# Designing a Nanobody Against a STAS/SEC14 Domain Protein

The target was a STAS/SEC14 domain-containing protein from Sphingomonas chungangi.

Target sequence: MIERVWDEETGIIYVSGLGEWTQADVDDHYSALRRMIGDLRREGKPIRVLSDISQATRQGYAREEHILTQMRRTFRAGDRVAMVTAGASDKAYVRSIVTGLDIAVFASKLPAEMWLLLDEVGAPPPSP

Starting nanobody, numbered sequentially along the chain: QVQLVESGGGLVQAGGTLKLSCAASGSISSALAMAWYRQAPGKQRELVASISRDGRTDYADSVKGRFTISKDNAENTLYLRMNSLKPEDTAVYYCKAVRKEDGRIRYYWGQGTQVTVSS

Modelled complex:
Amino acid sequence: MIERVWDEETGIIYVSGLGEWTQADVDDHYSALRRMIGDLRREGKPIRVLSDISQATRQGYAREEHILTQMRRTFRAGDRVAMVTAGASDKAYVRSIVTGLDIAVFASKLPAEMWLLLDEVGAPPPSP
Amino acid sequence: QVQLVESGGGLVQAGGTLKLSCAASGSISSALAMAWYRQAPGKQRELVASISRDGRTDYADSVKGRFTISKDNAENTLYLRMNSLKPEDTAVYYCKAVRKEDGRIRYYWGQGTQVTVSS
Repeated sequence: MIERVWDEETGIIYVSGLGEWTQADVDDHYSALRRMIGDLRREGKPIRVLSDISQATRQGYAREEHILTQMRRTFRAGDRVAMVTAGASDKAYVRSIVTGLDIAVFASKLPAEMWLLLDEVGAPPPSP
Repeated sequence: QVQLVESGGGLVQAGGTLKLSCAASGSISSALAMAWYRQAPGKQRELVASISRDGRTDYADSVKGRFTISKDNAENTLYLRMNSLKPEDTAVYYCKAVRKEDGRIRYYWGQGTQVTVSS
């Protein structure tokens, strides 16, 4: 099961992926996510996504390659995407898979949320 | 508009303790997040500690167990208590707040306070 919720308060799209996914689960998710992102871009809003996969199983190579293809079709330069894994071992595995994408991988949810909230794209640092 | 002003920096010997304060001109209880950053000479600014609106905290690995972030909503003040200070903690420390105002996410920075740790 994959769910997605827009949180207007934080400006984050929260994605929750549980267990093992069919190809239909993945396709339905990315179709809906692209619609949400499209709406936000038309409103001039930045794209921030937290994808919590800490309770997902490993999906297998064919499914993972399909997911990577969907990510490439969905996210653009300037989007901030964080993936949350169950721990350090899964973090390393997921990072190796997404190496060619501008995606940050975390072993827990709070650091991912803070990374999405705190970083202001394009803002210069304050003068000393 | 919210203004942030840091204080409490100074010169301290290695192993010492400092407490930084960040006074806000407006309510901090509604901020989505607040954080401390630091910037050493010639280096990029780095996140040191953060606190969410509901009080959950996170720390950079380099300061975990030595530094404590906290806030006092009644005093509109963010704190950073720094124990077991090392020379590599020498930096300008900046306060940051993230607030939703009029449907937009806004970022506020303080001007910074110098911390110098001598060996």

Every structure and binding outcome described here was predicted by computation, not measured.

## The CDR2 face and its surroundings

Round 1 introduced S50->P in the binder's CDR2, where the serine rested against target M114. In the computational screen, the mutation was predicted to leave binding essentially unchanged. Proline met the same methionine and found no new partner, suggesting that the hydroxyl contributed little. S50 was retained.

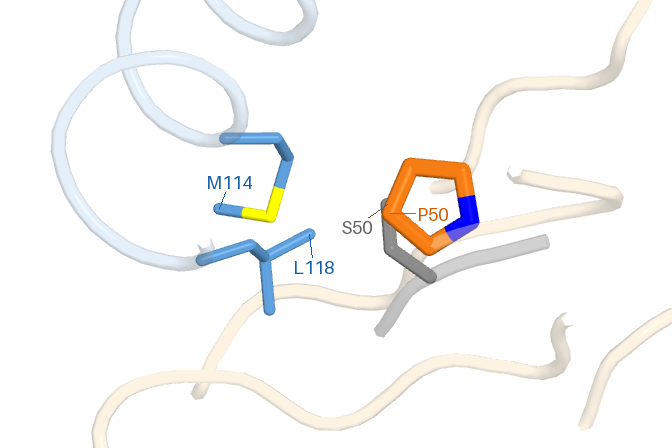
S50->P near target M114 and L118, with the old side chain gray, the new one orange and target residues blue. These views use one predicted model apiece and draw its polar contacts as dashes; the text counts only contacts that most of the models share.

Round 2 tested D58->E, also in CDR2, where the aspartate lay against target L110 and P111. The predicted effect was much weaker binding. The variant could not be placed reliably on the target, so its contacts were unknown. A longer charged side chain may have fitted poorly against this nonpolar patch, and D58 stayed.

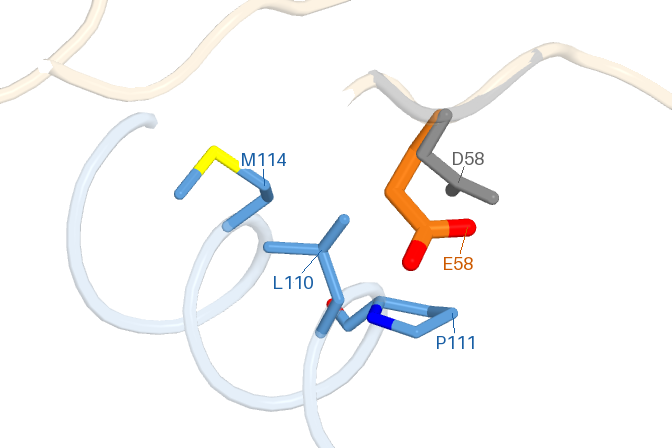
D58->E, overlaid on the parent's pose, near target L110, P111 and M114.

Round 3 combined L32->F/D58->K. Binder L32, in CDR1, touched target E9, while D58 touched L110 and P111. The pair was predicted to make the nanobody a far looser binder than the parent sequence, and was discarded. No dependable binding arrangement emerged. Another long, charged residue at 58 was a plausible cause, but the phenylalanine could also have been responsible.

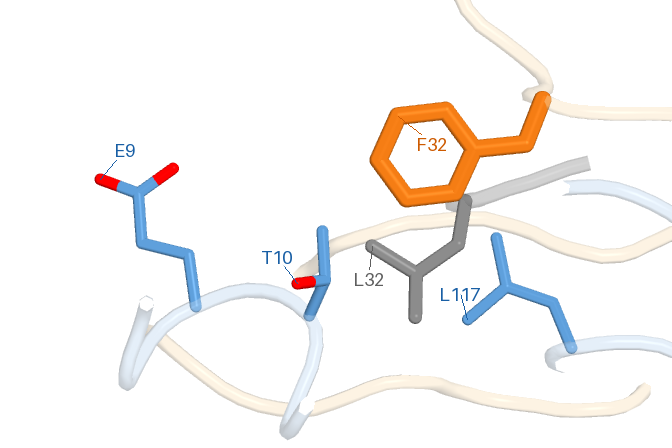
L32->F near target E9, T10 and L117.

## CDR3 and the target's loops and strands

Round 4 made I105->Y in CDR3, where the isoleucine only grazed target E9 and T10. The mutation appeared beneficial to predicted binding and entered the parent sequence. Tyrosine hydrogen-bonded to the backbone of target T10 and G11 and lay against T10, P46 and R48. Its ring and hydroxyl probably supplied reach and polar anchoring that isoleucine lacked. Elsewhere, binder L32 and V98 gained contact with target L117, while contacts from R45 to target P126, V98 to L118 and K100 to E9 were lost.

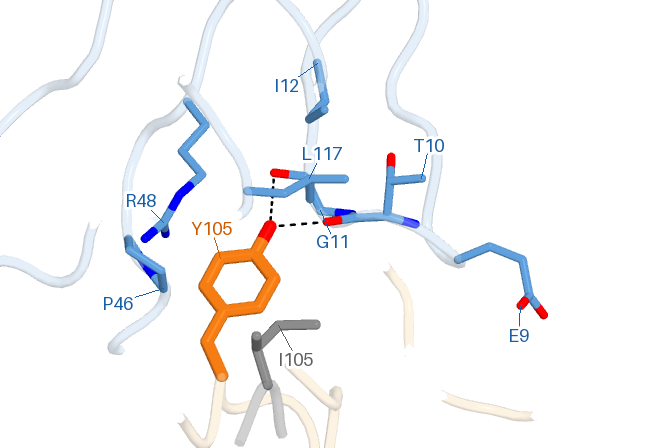
I105->Y among target E9, T10, G11, P46, R48 and L117.

Round 5 examined Y107->F. This CDR3 tyrosine hydrogen-bonded to target R48 and the L117 backbone, and touched L118 and D119. Compared with the parent sequence, the variant showed a loss of predicted affinity. Phenylalanine preserved the contacts with L118 and D119 but neither hydrogen bond, which pointed to a role for the hydroxyl. Binder A33 newly reached target L117, evidently without compensating, and Y107 was kept.

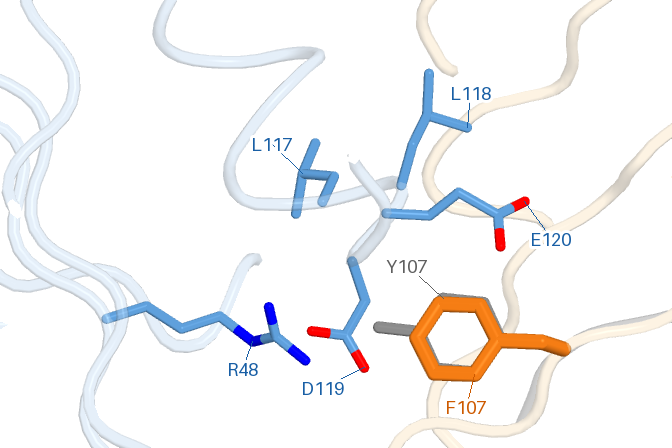
Y107->F beside target R48, L117, L118 and D119.

Round 6 tried K100->W in CDR3, where the lysine hydrogen-bonded to the backbone of target E8. The mutation left the modelled hold on the target much tighter and was carried forward. Tryptophan kept that bond and spread across target E9, T10, G11 and P46. Its broad, rigid ring probably covered this surface better than a flexible lysine could. Binder R104 also gained a hydrogen bond to the target's G44 backbone, and Y105 settled against G11.

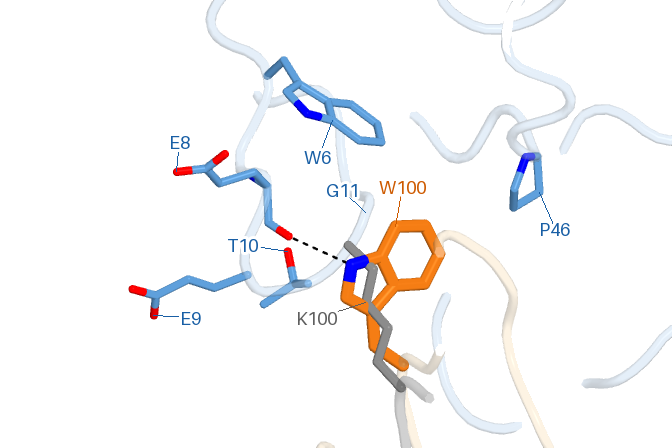
K100->W among target E8, E9, T10, G11 and P46.

Round 7 tested Y107->L. In the current parent sequence, the tyrosine bonded to the backbone of target L117 and touched L118, D119 and E120. The mutation was predicted to weaken binding greatly and was dropped. Leucine reached only E120, suggesting that hydrophobicity could not replace the ring and hydroxyl. Binder V98 regained target L118, but D58 lost P111 and R104 lost its bond to G44.

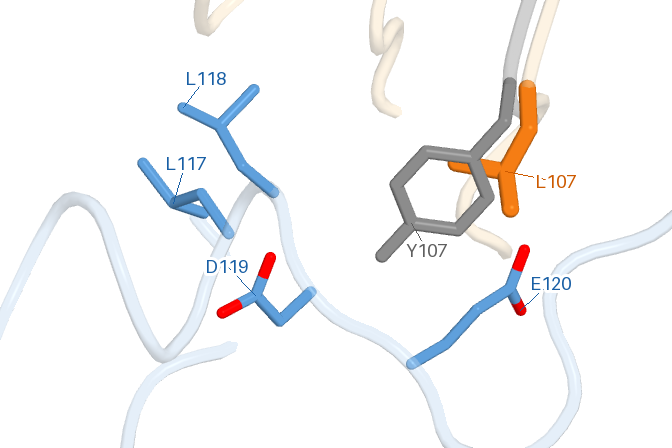
Y107->L beside target L117, L118, D119 and E120.

Round 8 introduced Y105->T. The tyrosine bonded to the backbone of target T10 and G11 and contacted both, along with P46, R48 and L117. The computed effect was far weaker binding, so Y105 remained. The model gave no trustworthy complex. Although threonine also has a hydroxyl, it was presumably too short to span this site.

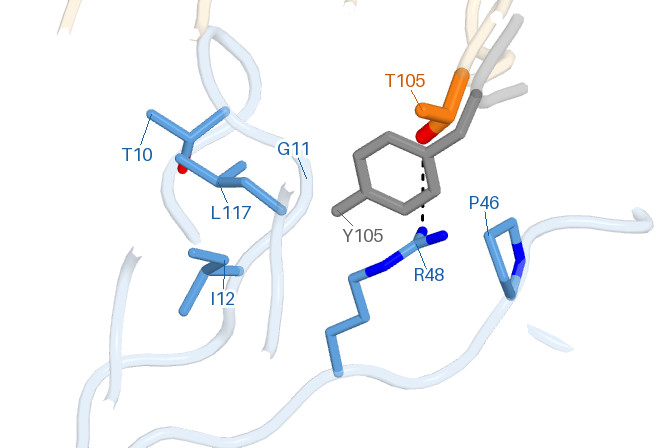
Y105->T near target T10, G11, P46, R48 and L117.

Round 9 made G103->K, at a CDR3 glycine that lightly brushed target G44, K45 and P46. The mutation was predicted to make the nanobody a looser binder and was not adopted. Lysine formed a salt bridge with target E8 and touched K45, so the added contacts did not explain the result. The loop may have needed glycine's backbone freedom, or the nearby positive charge of K45 may have offset the bridge.

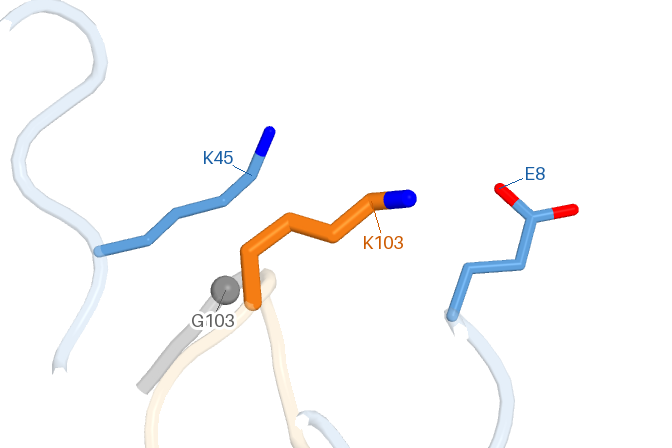
G103->K near target E8 and K45.

Round 10 tried Y107->H, again replacing the tyrosine that bonded to the target's L117 backbone and lay along L118, D119 and E120. The mutation appeared detrimental to predicted binding and was set aside. Histidine touched only E120. Binder A33 and V98 gained target L117 and L118, respectively, while D58 lost P111. All the replacements tried at 107 lacked the backbone hydrogen bond, suggesting that tyrosine's length and hydroxyl mattered together.

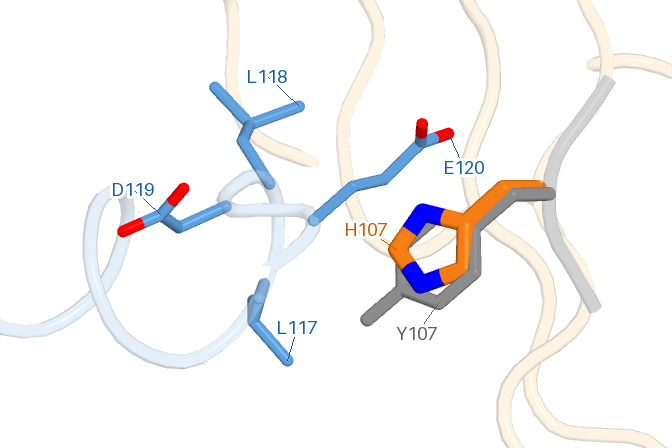
Y107->H beside target L117, L118, D119 and E120.

## The target's helical surface and adjoining sites

Round 11 tested S50->M at the CDR2 serine touching target M114. Compared with the parent sequence, the variant showed no appreciable change in predicted affinity, and S50 stayed. Methionine reached both M114 and L118, but binder D58 lost target P111 and R104 lost its bond to G44. Gains and losses may have cancelled. As with proline, the position seemed tolerant.

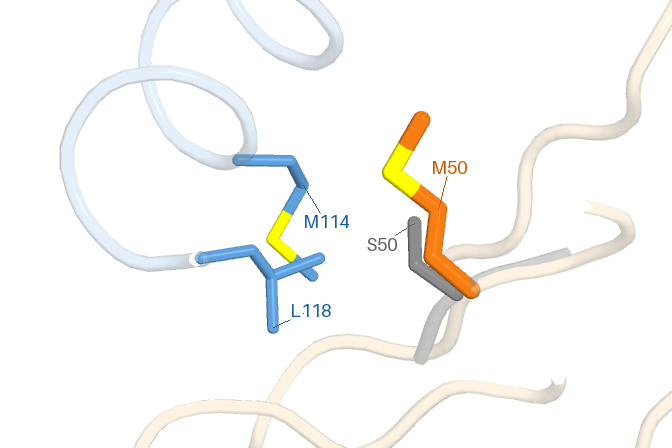
S50->M near target M114 and L118.

Round 12 combined R56->K/Y105->E. Binder R56, in CDR2, touched target L110 and formed a salt bridge with E113, while Y105 occupied the site bounded by T10, G11, P46, R48 and L117. The pair left the modelled hold much looser and was rejected. No credible bound structure was obtained. Loss of the ring at 105 was a plausible cause, given round 8, although the lysine's part could not be separated.

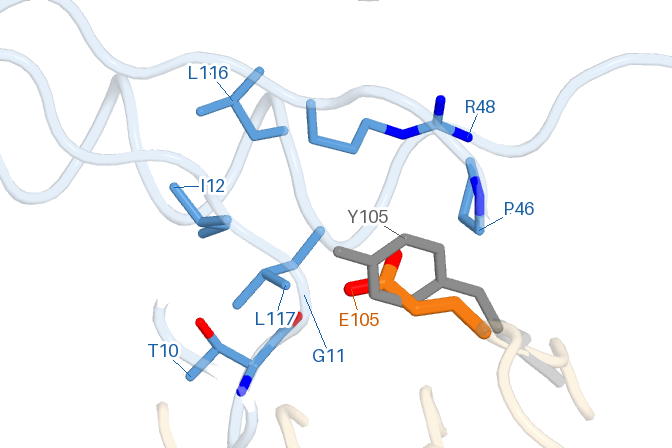
Y105->E, overlaid on the parent's pose, near target T10, G11, P46, R48 and L117.

Round 13 made A35->V in CDR1, where the alanine touched target L118. The mutation was predicted to weaken binding, and A35 was retained. Valine still met L118, but binder A33 lost that contact and D58 lost target P111. Binder K96 exchanged its hydrogen bond to the L118 backbone for a salt bridge with target D119. The branched side chain probably crowded an already snug fit.

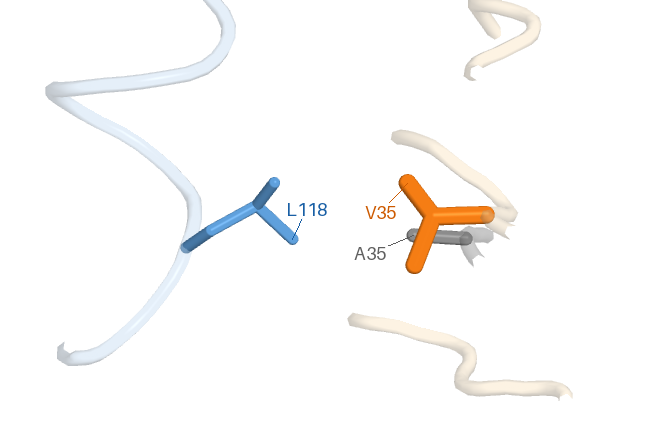
A35->V against target L118.

Round 14 paired R56->Y/Y105->H, replacing the arginine that met target L110 and E113 and the tyrosine anchored to the T10 and G11 backbone. The predicted effect was much weaker binding, and neither mutation was kept. Y56 touched target L110, P111 and M114 but lacked the salt bridge. H105 bonded to R48 and the T10 backbone and touched G11, but lost the G11 hydrogen bond and contact with P46 and L117. Binder S50 and D58 also lost target M114 and P111, respectively. Either mutation, or both, could have caused the decline.

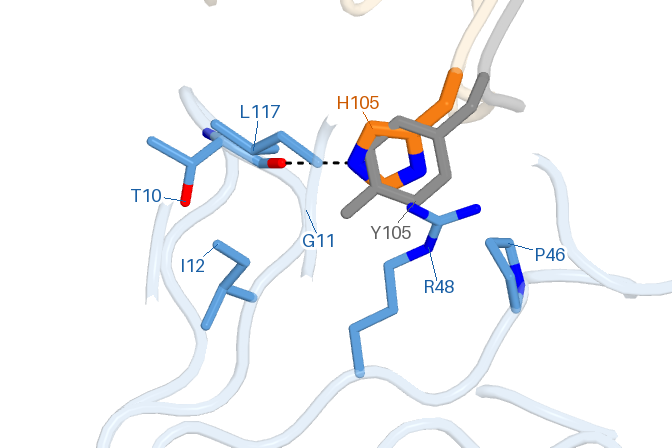
Y105->H among target T10, G11, P46, R48 and L117.

Round 15 tested R56->M/V98->L. R56 contacted target L110 and E113, and V98, in CDR3, touched L117. Together the mutations were expected to make a far looser binder, so the parent sequence stood. The variant's position on the target was uncertain. Methionine could not form the salt bridge and leucine might have crowded L117, but neither effect was isolated.

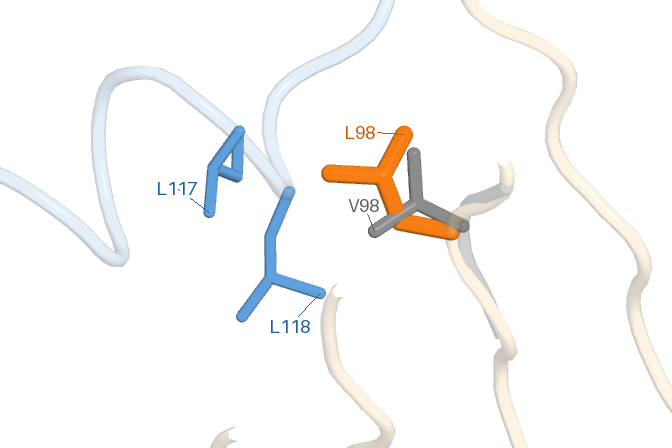
V98->L, overlaid on the parent's pose, near target L117 and L118.

Round 16 combined D58->V/R104->Q. D58 lay against target L110 and P111, and R104, in CDR3, bonded to the G44 backbone. The pair appeared beneficial to predicted binding and was adopted. Both new residues kept their predecessors' contacts, so the contact pattern did not explain the gain. Valine may have suited the nonpolar patch better, and glutamine removed a positive charge near target K45, but neither could be credited alone.

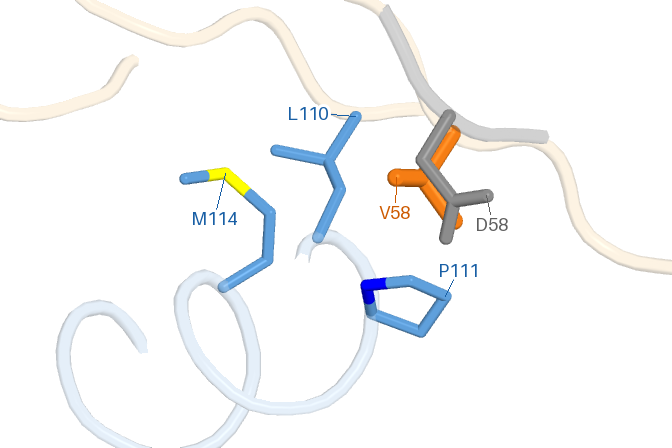
D58->V near target L110, P111 and M114.

## What the target favors

The best design carried D58->V/K100->W/R104->Q/I105->Y. It had a confidently modelled interface and was predicted to bind far better than the starting nanobody.

Final sequence: QVQLVESGGGLVQAGGTLKLSCAASGSISSALAMAWYRQAPGKQRELVASISRDGRTVYADSVKGRFTISKDNAENTLYLRMNSLKPEDTAVYYCKAVRWEDGQYRYYWGQGTQVTVSS

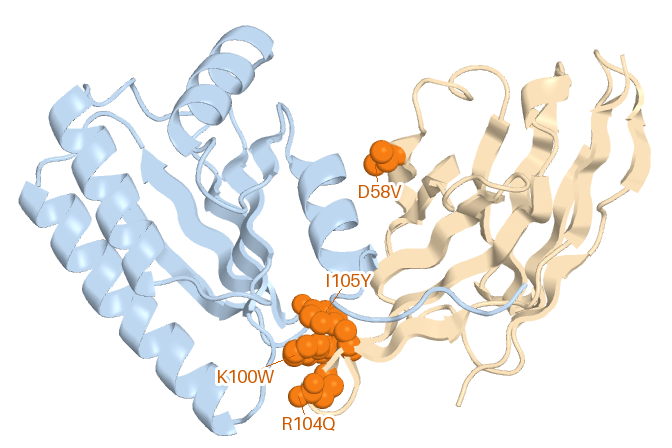
The final complex, with the target pale blue, the binder pale orange and side chains that differ from the start as orange spheres.

The predictions favored large aromatic residues in CDR3 that combined surface coverage with hydrogen bonds to the target's backbone. Binder W100 covered target W6, E9 to G11 and P46 while bonding to E8. Y105 anchored to T10 and G11, and Y107 to L117 and R48. Smaller replacements for either tyrosine fared worse, even phenylalanine at 107.

Against the helical surface, the models favored a small alanine at binder position 35, beside target L118, and a short side chain at 58, beside L110 and P111. The best design had valine there, together with glutamine at 104. Binder position 50 tolerated both replacements tried. R56 and its salt bridge to target E113 seemed worth preserving, although it was never changed alone. The predictions argued against long charged residues at 58, added bulk at 35 and replacing G103 with lysine, even for a new salt bridge.